Student: The target is a DUF4468 domain-containing protein from Sphingobacteriaceae, possibly just one domain of it: MKYLLFLCFLMIFAQYSWAQDVVLLPKDETGKYTYYEVVKSTIKDDSLKMRLLSFLANNRKEIKLRTTSDGKLITANGKLIIQKSLAVISHPSGEINYQFNFETGDGKYRFWLTDFEFIPYQKDRYGNFVPSTTVGIPLEKEPKKSAADQWQDYLQQSSAYAANFAVRLKDYLINKAIPLPSPAEKKVISKTW

Its site spans a helix and a neighboring strand, with hydrophobic side chains bordered by charged ones. The starting design is an 84-residue minibinder: GPETGEERAERLEGMMLLSERMDAALSDLPTEDDPQEAILFYQVAAELLRKIAPGNPEAERHIEEQRQLLERRVAEARAEIAAQ

Here is the predicted structure of the unmutated complex.
């Protein structure tokens, strides 16, 4: 009951983030910024994992499978592009990398995004924006005061991204029971649902 | 016992997932995708398909066909990289 009221409050808060102060990602017990969610589901564990793999496959520019651990924990590496918005032209200033984690349990699943790191971009000779380094800067690292606003912006974009990602993932896992079309099958209208 | 309609649907969905990953790997290698990620994805998808349809001859044949295709494309991608 109280968690439903809390979720409703978060949805209203996200609505206001367009014109209001940004809601930062909470930290977990180890001090890491973490988006964490547990979702009730009647879908079988292996079917959930299959749908997750389908989601990852359809979003490979954004997130890529990294590991599985004894068939229980699925991890992937994802990224979000940090935009430096101008009135006329927007271009990327860098990316934030994160680790995505997914587990199934009896009648539910959970996922979390954590280990957010900023990688600044630089322009190459062809005009492409590319990573300037292979070593990311954890968002938990305390910035200098002159960079505090920029770091807060990175946290804001990461929080908004994670909320949007969570919606896309949850919707996909519910809606992507794909019926396979038979190449030779003639269309027959079924009146059962 | 015989395969139920639900079991058949899950098996066919798993087989489609495996095939769709191979199509993506073929289109993206070596420029946008890492051969190691493609191999990992195949391994995980094949393992899930075997759990969903244990001992199914169509699933096993499909898994082997996709493995051979993946190995050929990965070898081609690695040779292309080495030639650069």
């Amino acid at each position: 009951m109280k968690y439903l009221l809390f979720l409703c409050f978060l949805m209203i808060f996200a609505q206001y983030s367009w014109a209001q102060d940004v809601v930062l990602l909470p930290k977990d017990e180890t001090g890491k910024y973490t988006y964490y969610e547990v979702v009730k589901s009647t879908i079988k564990d292996d079917s959930l994992k299959m749908r997750l793999l389908s989601f990852l496959a359809n979003n490979r520019k954004e997130i890529k499978l990294r590991t599985t651990s004894d068939g229980k924990l699925i991890t992937a590496n994802g990224k979000l592009i940090i935009q430096k918005s101008l009135a006329v032209i927007s271009h990327p200033s860098g990316e934030i990398n994160y680790q995505f984690n997914f587990e199934t349990g009896d009648g539910k699943y959970r996922f979390w995004l954590t280990d957010f790191e900023f990688i600044p971009y630089q322009k190459d000779r062809y005009g492409n924006f590319v990573p300037s380094t292979t070593v990311g800067i954890p968002l938990e690292k305390e910035p200098k005061k002159s960079a505090a606003d920029q770091w807060q912006d990175y946290l804001q974009q990461s929080s908004a991204y994670a909320a949007n990602f969570a919606v896309r993932l949850k919707d996909y896992l519910i809606n992507k029971a794909i019926p396979l079309p038979s190449p030779a099958e003639k269309k027959v209208i079924s009146k059962t649902w | 016992g015989p395969e139920t309609g639900e079991e058949r649907a899950e098996r066919l969905e798993g087989m489609m997932l495996l095939s769709e990953r191979m199509d993506a790997a073929l289109s993206d290698l070596p420029t946008e995708d890492d051969p190691q990620e493609a191999i990992l994805f195949y391994q995980v998808a094949a393992e899930l398909l075997r759990k969903i349809a244990p001992g199914n001859p169509e699933a096993e044949r499909h898994i082997e066909e996709q493995r051979q295709l993946l190995e050929r494309r990965v070898a081609e991608a690695r040779a292309e990289i080495a030639a650069q």

How do they meet?

Tutor: All structures and binding effects here are computed predictions rather than experimental measurements. The binder's first helix lays Leu17 against target Met50, Leu53 and Ser54. Its second helix presents Leu40, Phe41, Val44, Leu48 and Ile52. We compare each candidate with the parent, the best design so far.

Student: Is the p.Phe41Val candidate predicted to bind less well than the parent?

Tutor: Yes, far less well. Binder Phe41 rests against target Leu53, Ala57 and Leu65, whereas valine only grazes Leu65. The smaller side chain probably cannot fill the space between helix and strand. Phenylalanine stays.

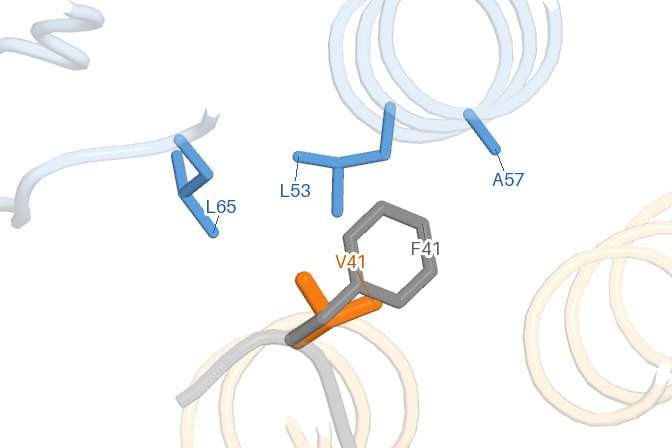
Replacement p.Phe41Val, with the old side chain gray, the new one orange, and target Leu53, Ala57 and Leu65 blue. Each close-up shows one of several predicted models, with close polar atoms joined by dashes; the text goes by what most predictions agree on, which may be fewer bonds.

Student: Does the candidate with p.Ala24Gly and p.Pro35Ala lose affinity?

Tutor: No, it gains predicted affinity and becomes the parent. Binder Ala24 only brushed target Arg60, and neither new residue makes a lasting contact. The pose shifts, and binder Asp34 gains a salt bridge to target Lys64 while other bridges disappear. Removing proline may steady the second helix, but neither replacement is tried alone.

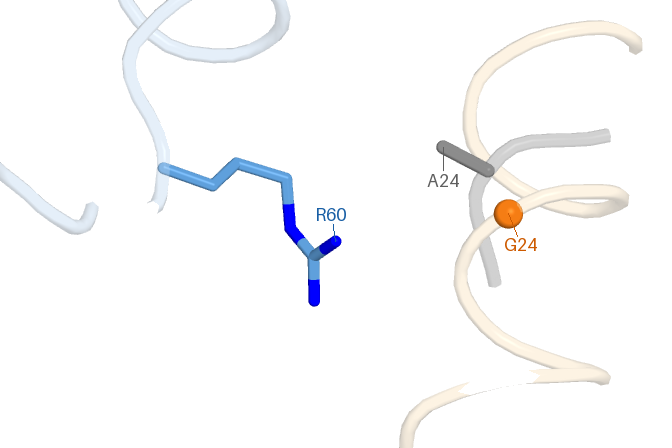
Replacement p.Ala24Gly beside target Arg60.

Student: Should I prioritize p.Leu17Trp when choosing which binders to make?

Tutor: No, deprioritize it; predicted binding falls. Tryptophan keeps leucine's contacts with target Met50, Leu53 and Ser54 and adds a hydrogen bond to Ser54. Contacts around target Arg60 rearrange, so the bulky ring may disturb how the first helix sits.

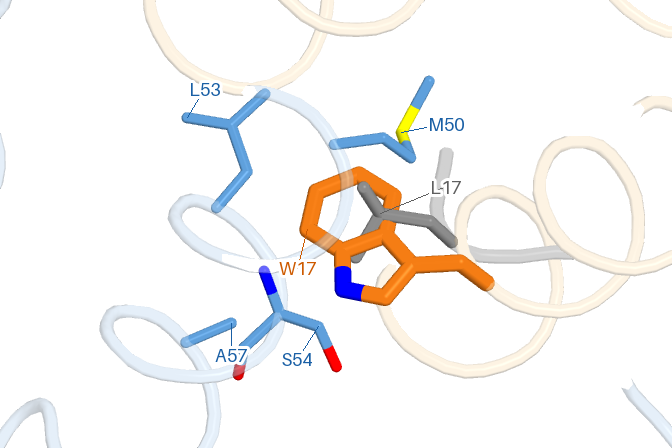
Replacement p.Leu17Trp with target Met50, Leu53, Ser54 and Ala57.

Student: With p.Met16Arg and p.Glu47Lys, does the candidate bind less well than the parent?

Tutor: No, it is predicted to bind better, and both replacements carry forward. Neither position had a stable target contact in the parent. Binder Lys47 still has none, and Arg16 sits near target Lys176, another positive charge. The contacts do not explain the gain.

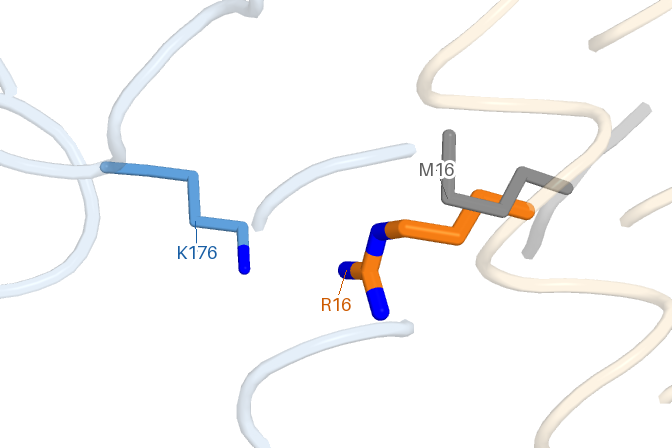
Replacement p.Met16Arg near target Lys176.

Student: Do p.Glu37Asn and p.Leu40Gln together cost affinity?

Tutor: Yes, predicted affinity is lost. Binder Glu37 formed a salt bridge with target Arg60, and Leu40 lay along target Leu65, Arg66 and Thr67. The new amides hydrogen-bond to that strand's backbone instead. Those bonds may not repay the lost charge pairing and hydrophobic contact, though the two effects cannot be separated.

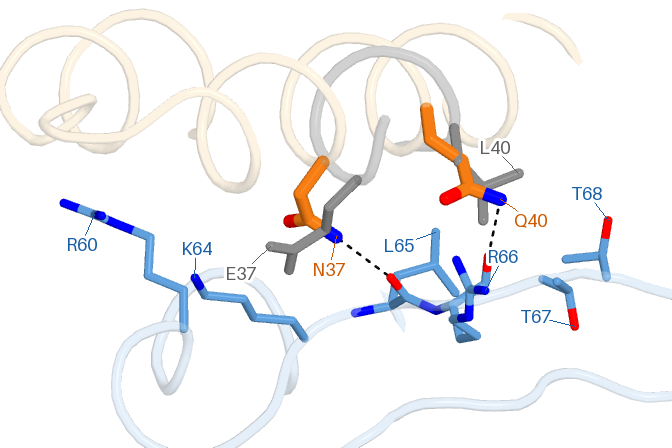
Replacements p.Glu37Asn and p.Leu40Gln with target Arg60 and Lys64 through Thr68.

Student: Should I prioritize p.Arg8Asn with p.Val44Lys?

Tutor: No; modelled binding falls sharply. Binder position 8 makes no regular contact either way. Val44 nestled against target Leu53 and Thr68, while lysine reaches Leu65 and Thr67 in a different binding pose. A long, charged side chain probably fits valine's spot poorly, although it is not tried alone.

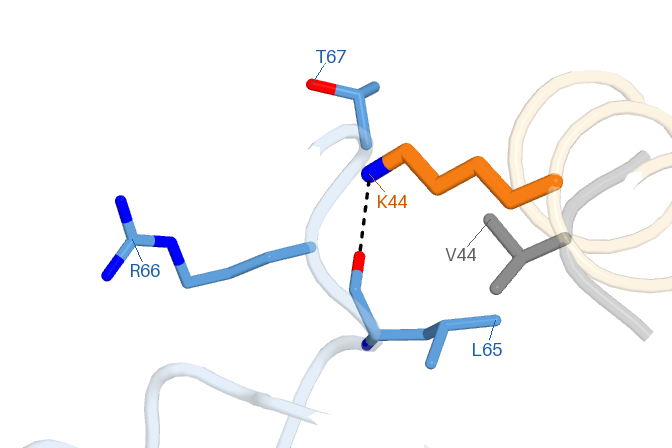
Replacement p.Val44Lys with target Leu65, Arg66 and Thr67, the old binder overlaid on the new pose.

Student: Does the p.Lys51Tyr candidate bind less well than the parent?

Tutor: Yes, far less well in the prediction. Both side chains lie against target Asp46, so the contacts offer little explanation. Losing a positive charge beside that carboxylate, or fitting a large ring there, might contribute.

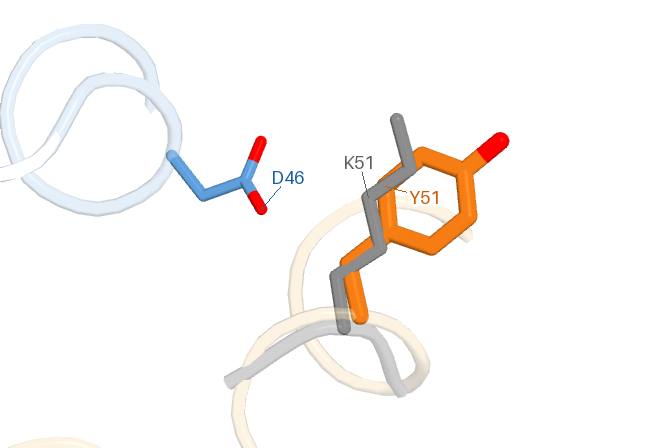
Replacement p.Lys51Tyr beside target Asp46.

Student: Does combining p.Glu13Asp and p.Lys51Arg lose affinity?

Tutor: No, predicted affinity is preserved, and the parent stays. Shortening binder Glu13 removes its salt bridge to target Lys176 and its contact with Pro179. Binder Arg51 adds a bridge to target Asp46 but approaches the positive Lys49. These effects may cancel, or each may be small.

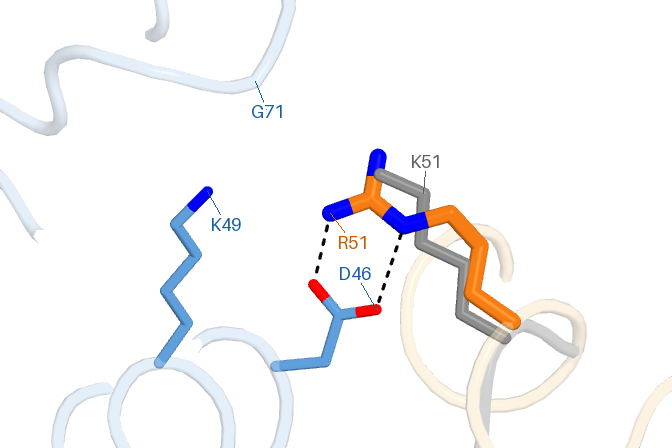
Replacement p.Lys51Arg with target Asp46, Lys49 and Gly71.

Student: Does p.Glu37Asp with p.Leu48Phe deserve priority?

Tutor: No; computed binding drops steeply. Binder Asp37 pairs with target Lys64 instead of Arg60. At binder position 48, phenylalanine keeps target Lys49, Met50 and Leu53, leaves Asp46, and reaches Gly71 and Ile74. Meanwhile, binder Leu17 loses target Leu53, and binder Phe41 loses target Leu65. The ring may displace its neighbors, but either replacement could be responsible.

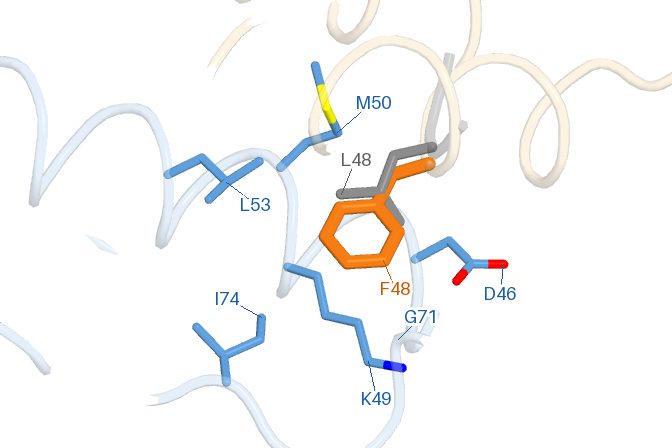
Replacement p.Leu48Phe among target Asp46, Lys49, Met50, Leu53, Gly71 and Ile74.

Student: Does the p.Leu48Lys candidate bind less well than the parent?

Tutor: Yes, its predicted binding is much weaker. Lysine forms a salt bridge with target Asp46 but gives up leucine's contact with target Leu53, and binder Leu17 and Phe41 again lose contacts. This position seems to need a hydrophobic group of leucine's shape more than a charge partner.

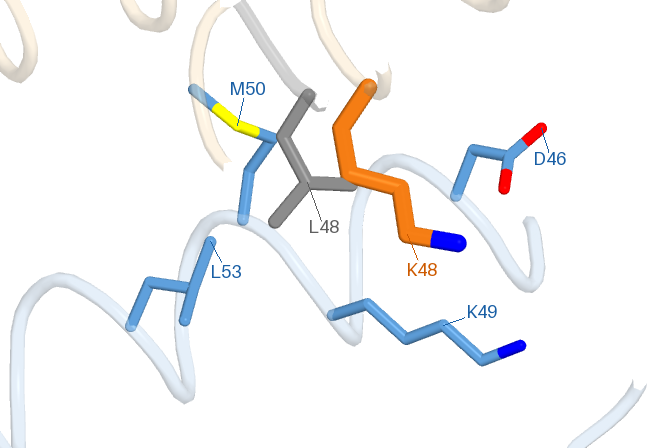
Replacement p.Leu48Lys with target Asp46, Lys49, Met50 and Leu53.

Student: Does the p.Arg16Tyr candidate lose affinity?

Tutor: Yes, it is expected to. Binder Arg16 was near target Lys176, whereas tyrosine finds no lasting partner. The pose shifts, and binder Glu10 gains a salt bridge to target Lys44. Removing repulsion and adding a bridge would normally help, so the loss remains unexplained.

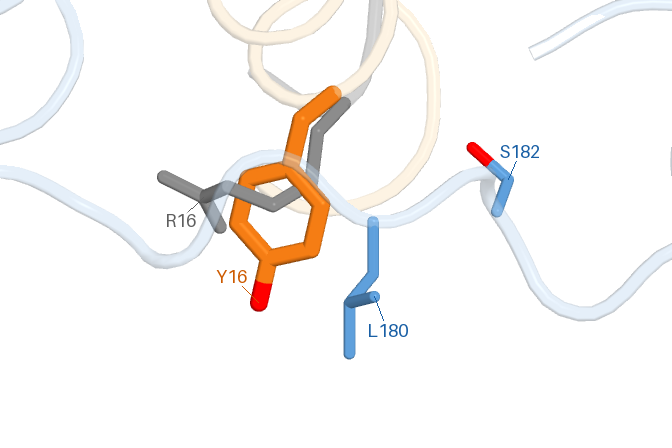
Replacement p.Arg16Tyr with target Leu180 and Ser182, the old binder overlaid on the new pose.

Student: Should I prioritize p.Glu37Asp with p.Ile52Lys?

Tutor: No, deprioritize it; predicted binding falls a long way. Binder Asp37 lacks glutamate's bridge to target Arg60. Binder Lys52 keeps isoleucine's contacts with target Asp46 and Met50 and hydrogen-bonds to Ser47, but binder Phe41 loses target Leu65. The shorter acid, a charge beside methionine, or both could be costly.

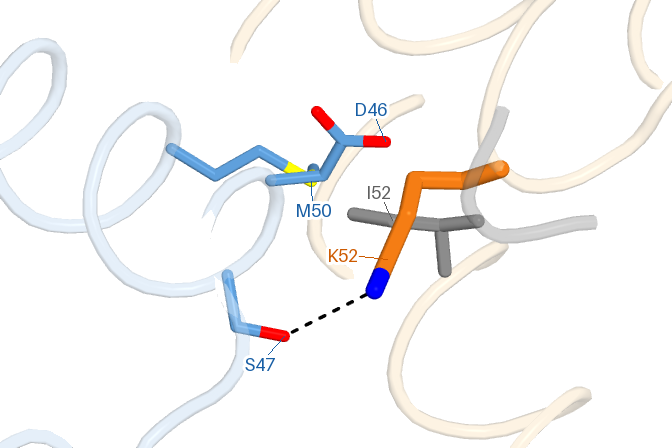
Replacement p.Ile52Lys with target Asp46, Ser47 and Met50.

Student: With p.Glu37Leu and p.Leu40Ser, is binding weaker than the parent's?

Tutor: Yes, far weaker as modelled. Binder Leu37 still touches target Lys64 but cannot form a salt bridge with Arg60. Binder Ser40 hydrogen-bonds to target Thr67 while losing Leu65 and Arg66, and the pose shifts. Again, giving up both the acid and the leucine along this strand appears expensive.

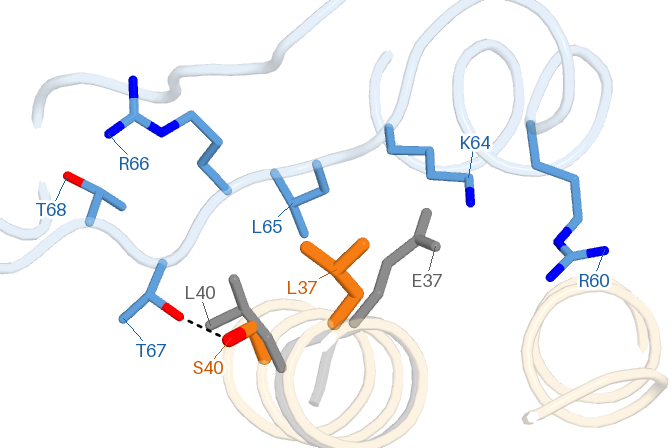
Replacements p.Glu37Leu and p.Leu40Ser with target Arg60 and Lys64 through Thr68.

Student: Does the p.Arg21Ile candidate lose affinity?

Tutor: No, it gains predicted affinity and becomes the parent. In the binder's first helix, Arg21 pressed against the like-charged target Arg60. Isoleucine instead settles onto target Met50, Leu53 and Ser54, taking over the last two from binder Leu17. It probably both relieves repulsion and covers the hydrophobic patch better. Binder Glu6 and Glu10 also gain bridges to target Lys44.

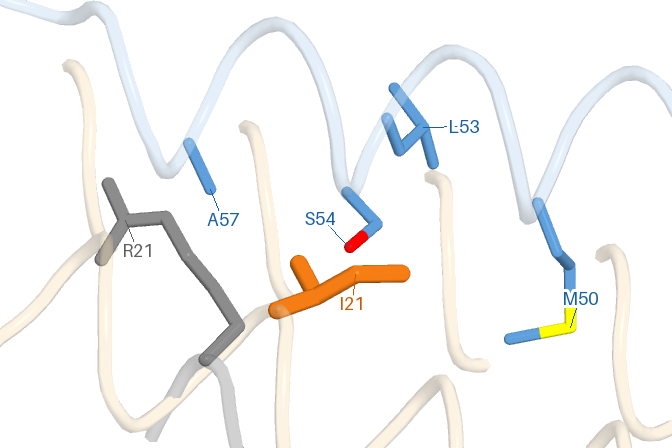
Replacement p.Arg21Ile with target Met50, Leu53, Ser54 and Ala57, the old binder overlaid on the new pose.

Student: Should I favor p.Arg16Gln with p.Leu18Ile?

Tutor: There is no particular reason to; predicted binding is about unchanged. Binder Gln16 skims target Ile178 and removes the like charge near Lys176. Binder position 18 only grazes target Met50 with either side chain. Both positions look peripheral, and the parent stays.

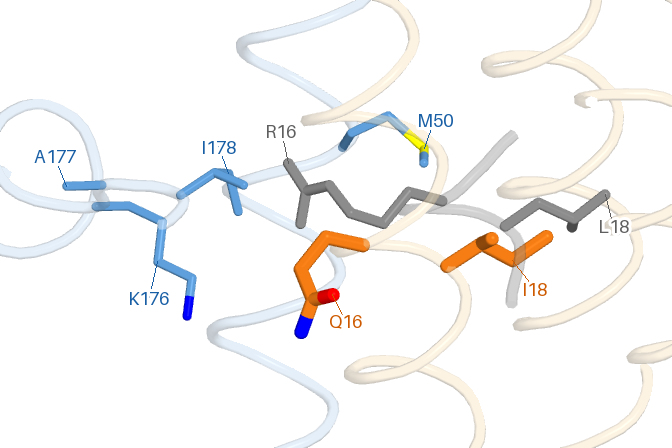
Replacements p.Arg16Gln and p.Leu18Ile with target Met50, Lys176, Ala177 and Ile178.

Student: Does the candidate with p.Ile21Leu and p.Asp33Gln bind less well than the parent?

Tutor: No, it is predicted to bind about as well, so neither replacement is kept. Leucine covers target Met50, Leu53 and Ser54 as isoleucine does, suggesting that either aliphatic shape serves. Binder position 33 loses only a faint contact with target Lys64.

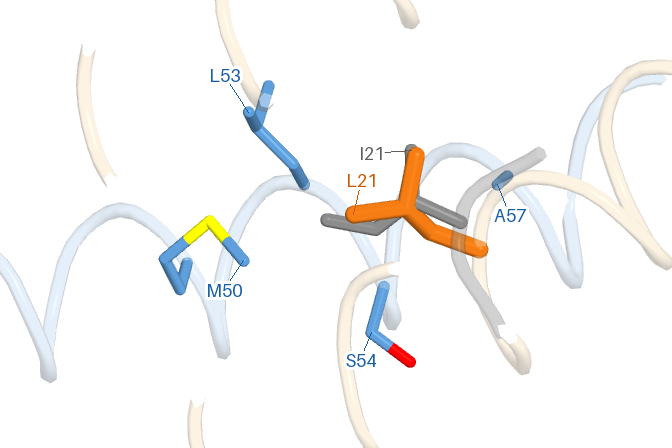
Replacement p.Ile21Leu with target Met50, Leu53, Ser54 and Ala57.

Student: Is affinity lost with p.Glu20Gln and p.Lys51Asn?

Tutor: No, computed affinity is preserved, and the parent remains. Binder Glu20 gives up its salt bridge to target Lys176, and binder Asn51 trades lysine's bridge to target Asp46 for a hydrogen bond. A positive charge at position 51 therefore seems dispensable here, so charge loss alone is unlikely to explain the tyrosine result.

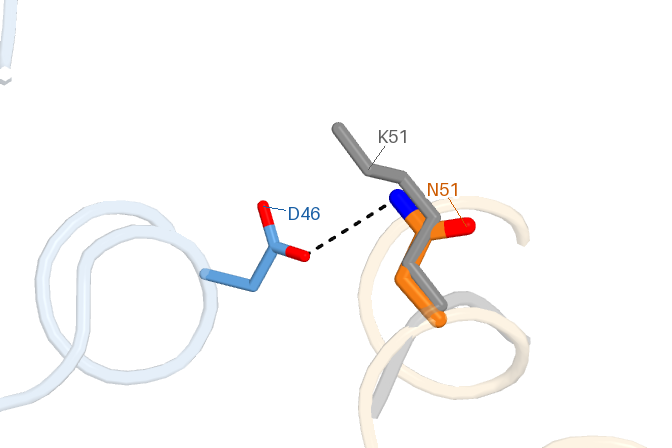
Replacement p.Lys51Asn beside target Asp46.

Student: Should I prioritize p.Asp34Phe?

Tutor: Not especially; expected binding is much the same, and it is not carried forward. Binder Asp34 formed salt bridges with target Arg60 and Lys64, while phenylalanine leans against both. Binder Glu37 also loses its bridge to target Arg60. Contact with those long side chains may make up for the lost charge pairs.

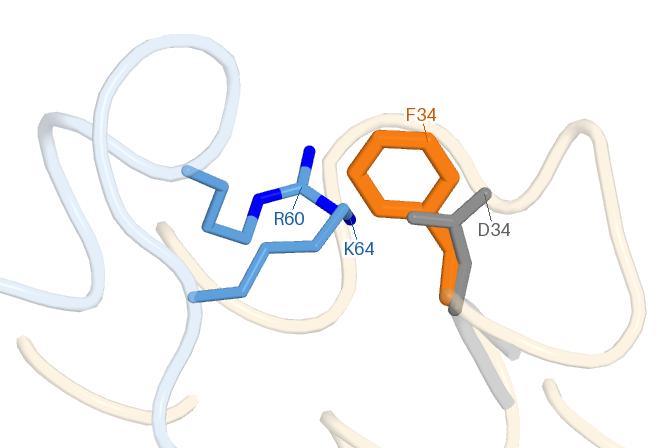
Replacement p.Asp34Phe with target Arg60 and Lys64.

Student: Which design is best overall?

Tutor: The one carrying p.Met16Arg, p.Arg21Ile, p.Ala24Gly, p.Pro35Ala and p.Glu47Lys. It is predicted to bind far better than the start, with a confidently modelled interface. Its sequence is: GPETGEERAERLEGMRLLSEIMDGALSDLPTEDDAQEAILFYQVAAKLLRKIAPGNPEAERHIEEQRQLLERRVAEARAEIAAQ

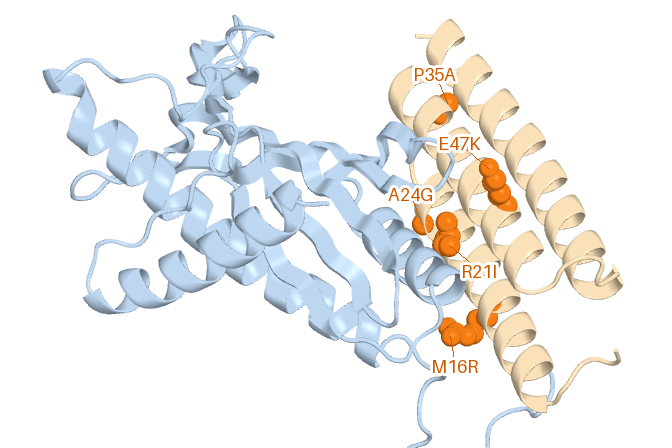
The final complex, with the target pale blue, the binder pale orange, and side chains that differ from the start as orange spheres.

Student: What does this target want from a binder?

Tutor: The predictions favor a closely fitted hydrophobic face over target Met50, Leu53, Ala57 and Leu65. On the binder, that means a large ring at Phe41, leucine at 17 and 48, and isoleucine or leucine at 21. Leu40, Val44 and Ile52 also look worth keeping, though that evidence comes from paired replacements.

Around this face, they favor binder Glu37 near target Arg60 and Lys64, and lysine, arginine or asparagine at binder position 51 facing target Asp46. Some edge salt bridges, such as those of binder Glu20 and Asp34, appear replaceable.

They argue against shrinking binder Phe41, putting charges into the hydrophobic face, or introducing the aromatic rings tried at 16, 17, 48 and 51. An added hydrogen bond or salt bridge is not expected to compensate for disturbing the central fit.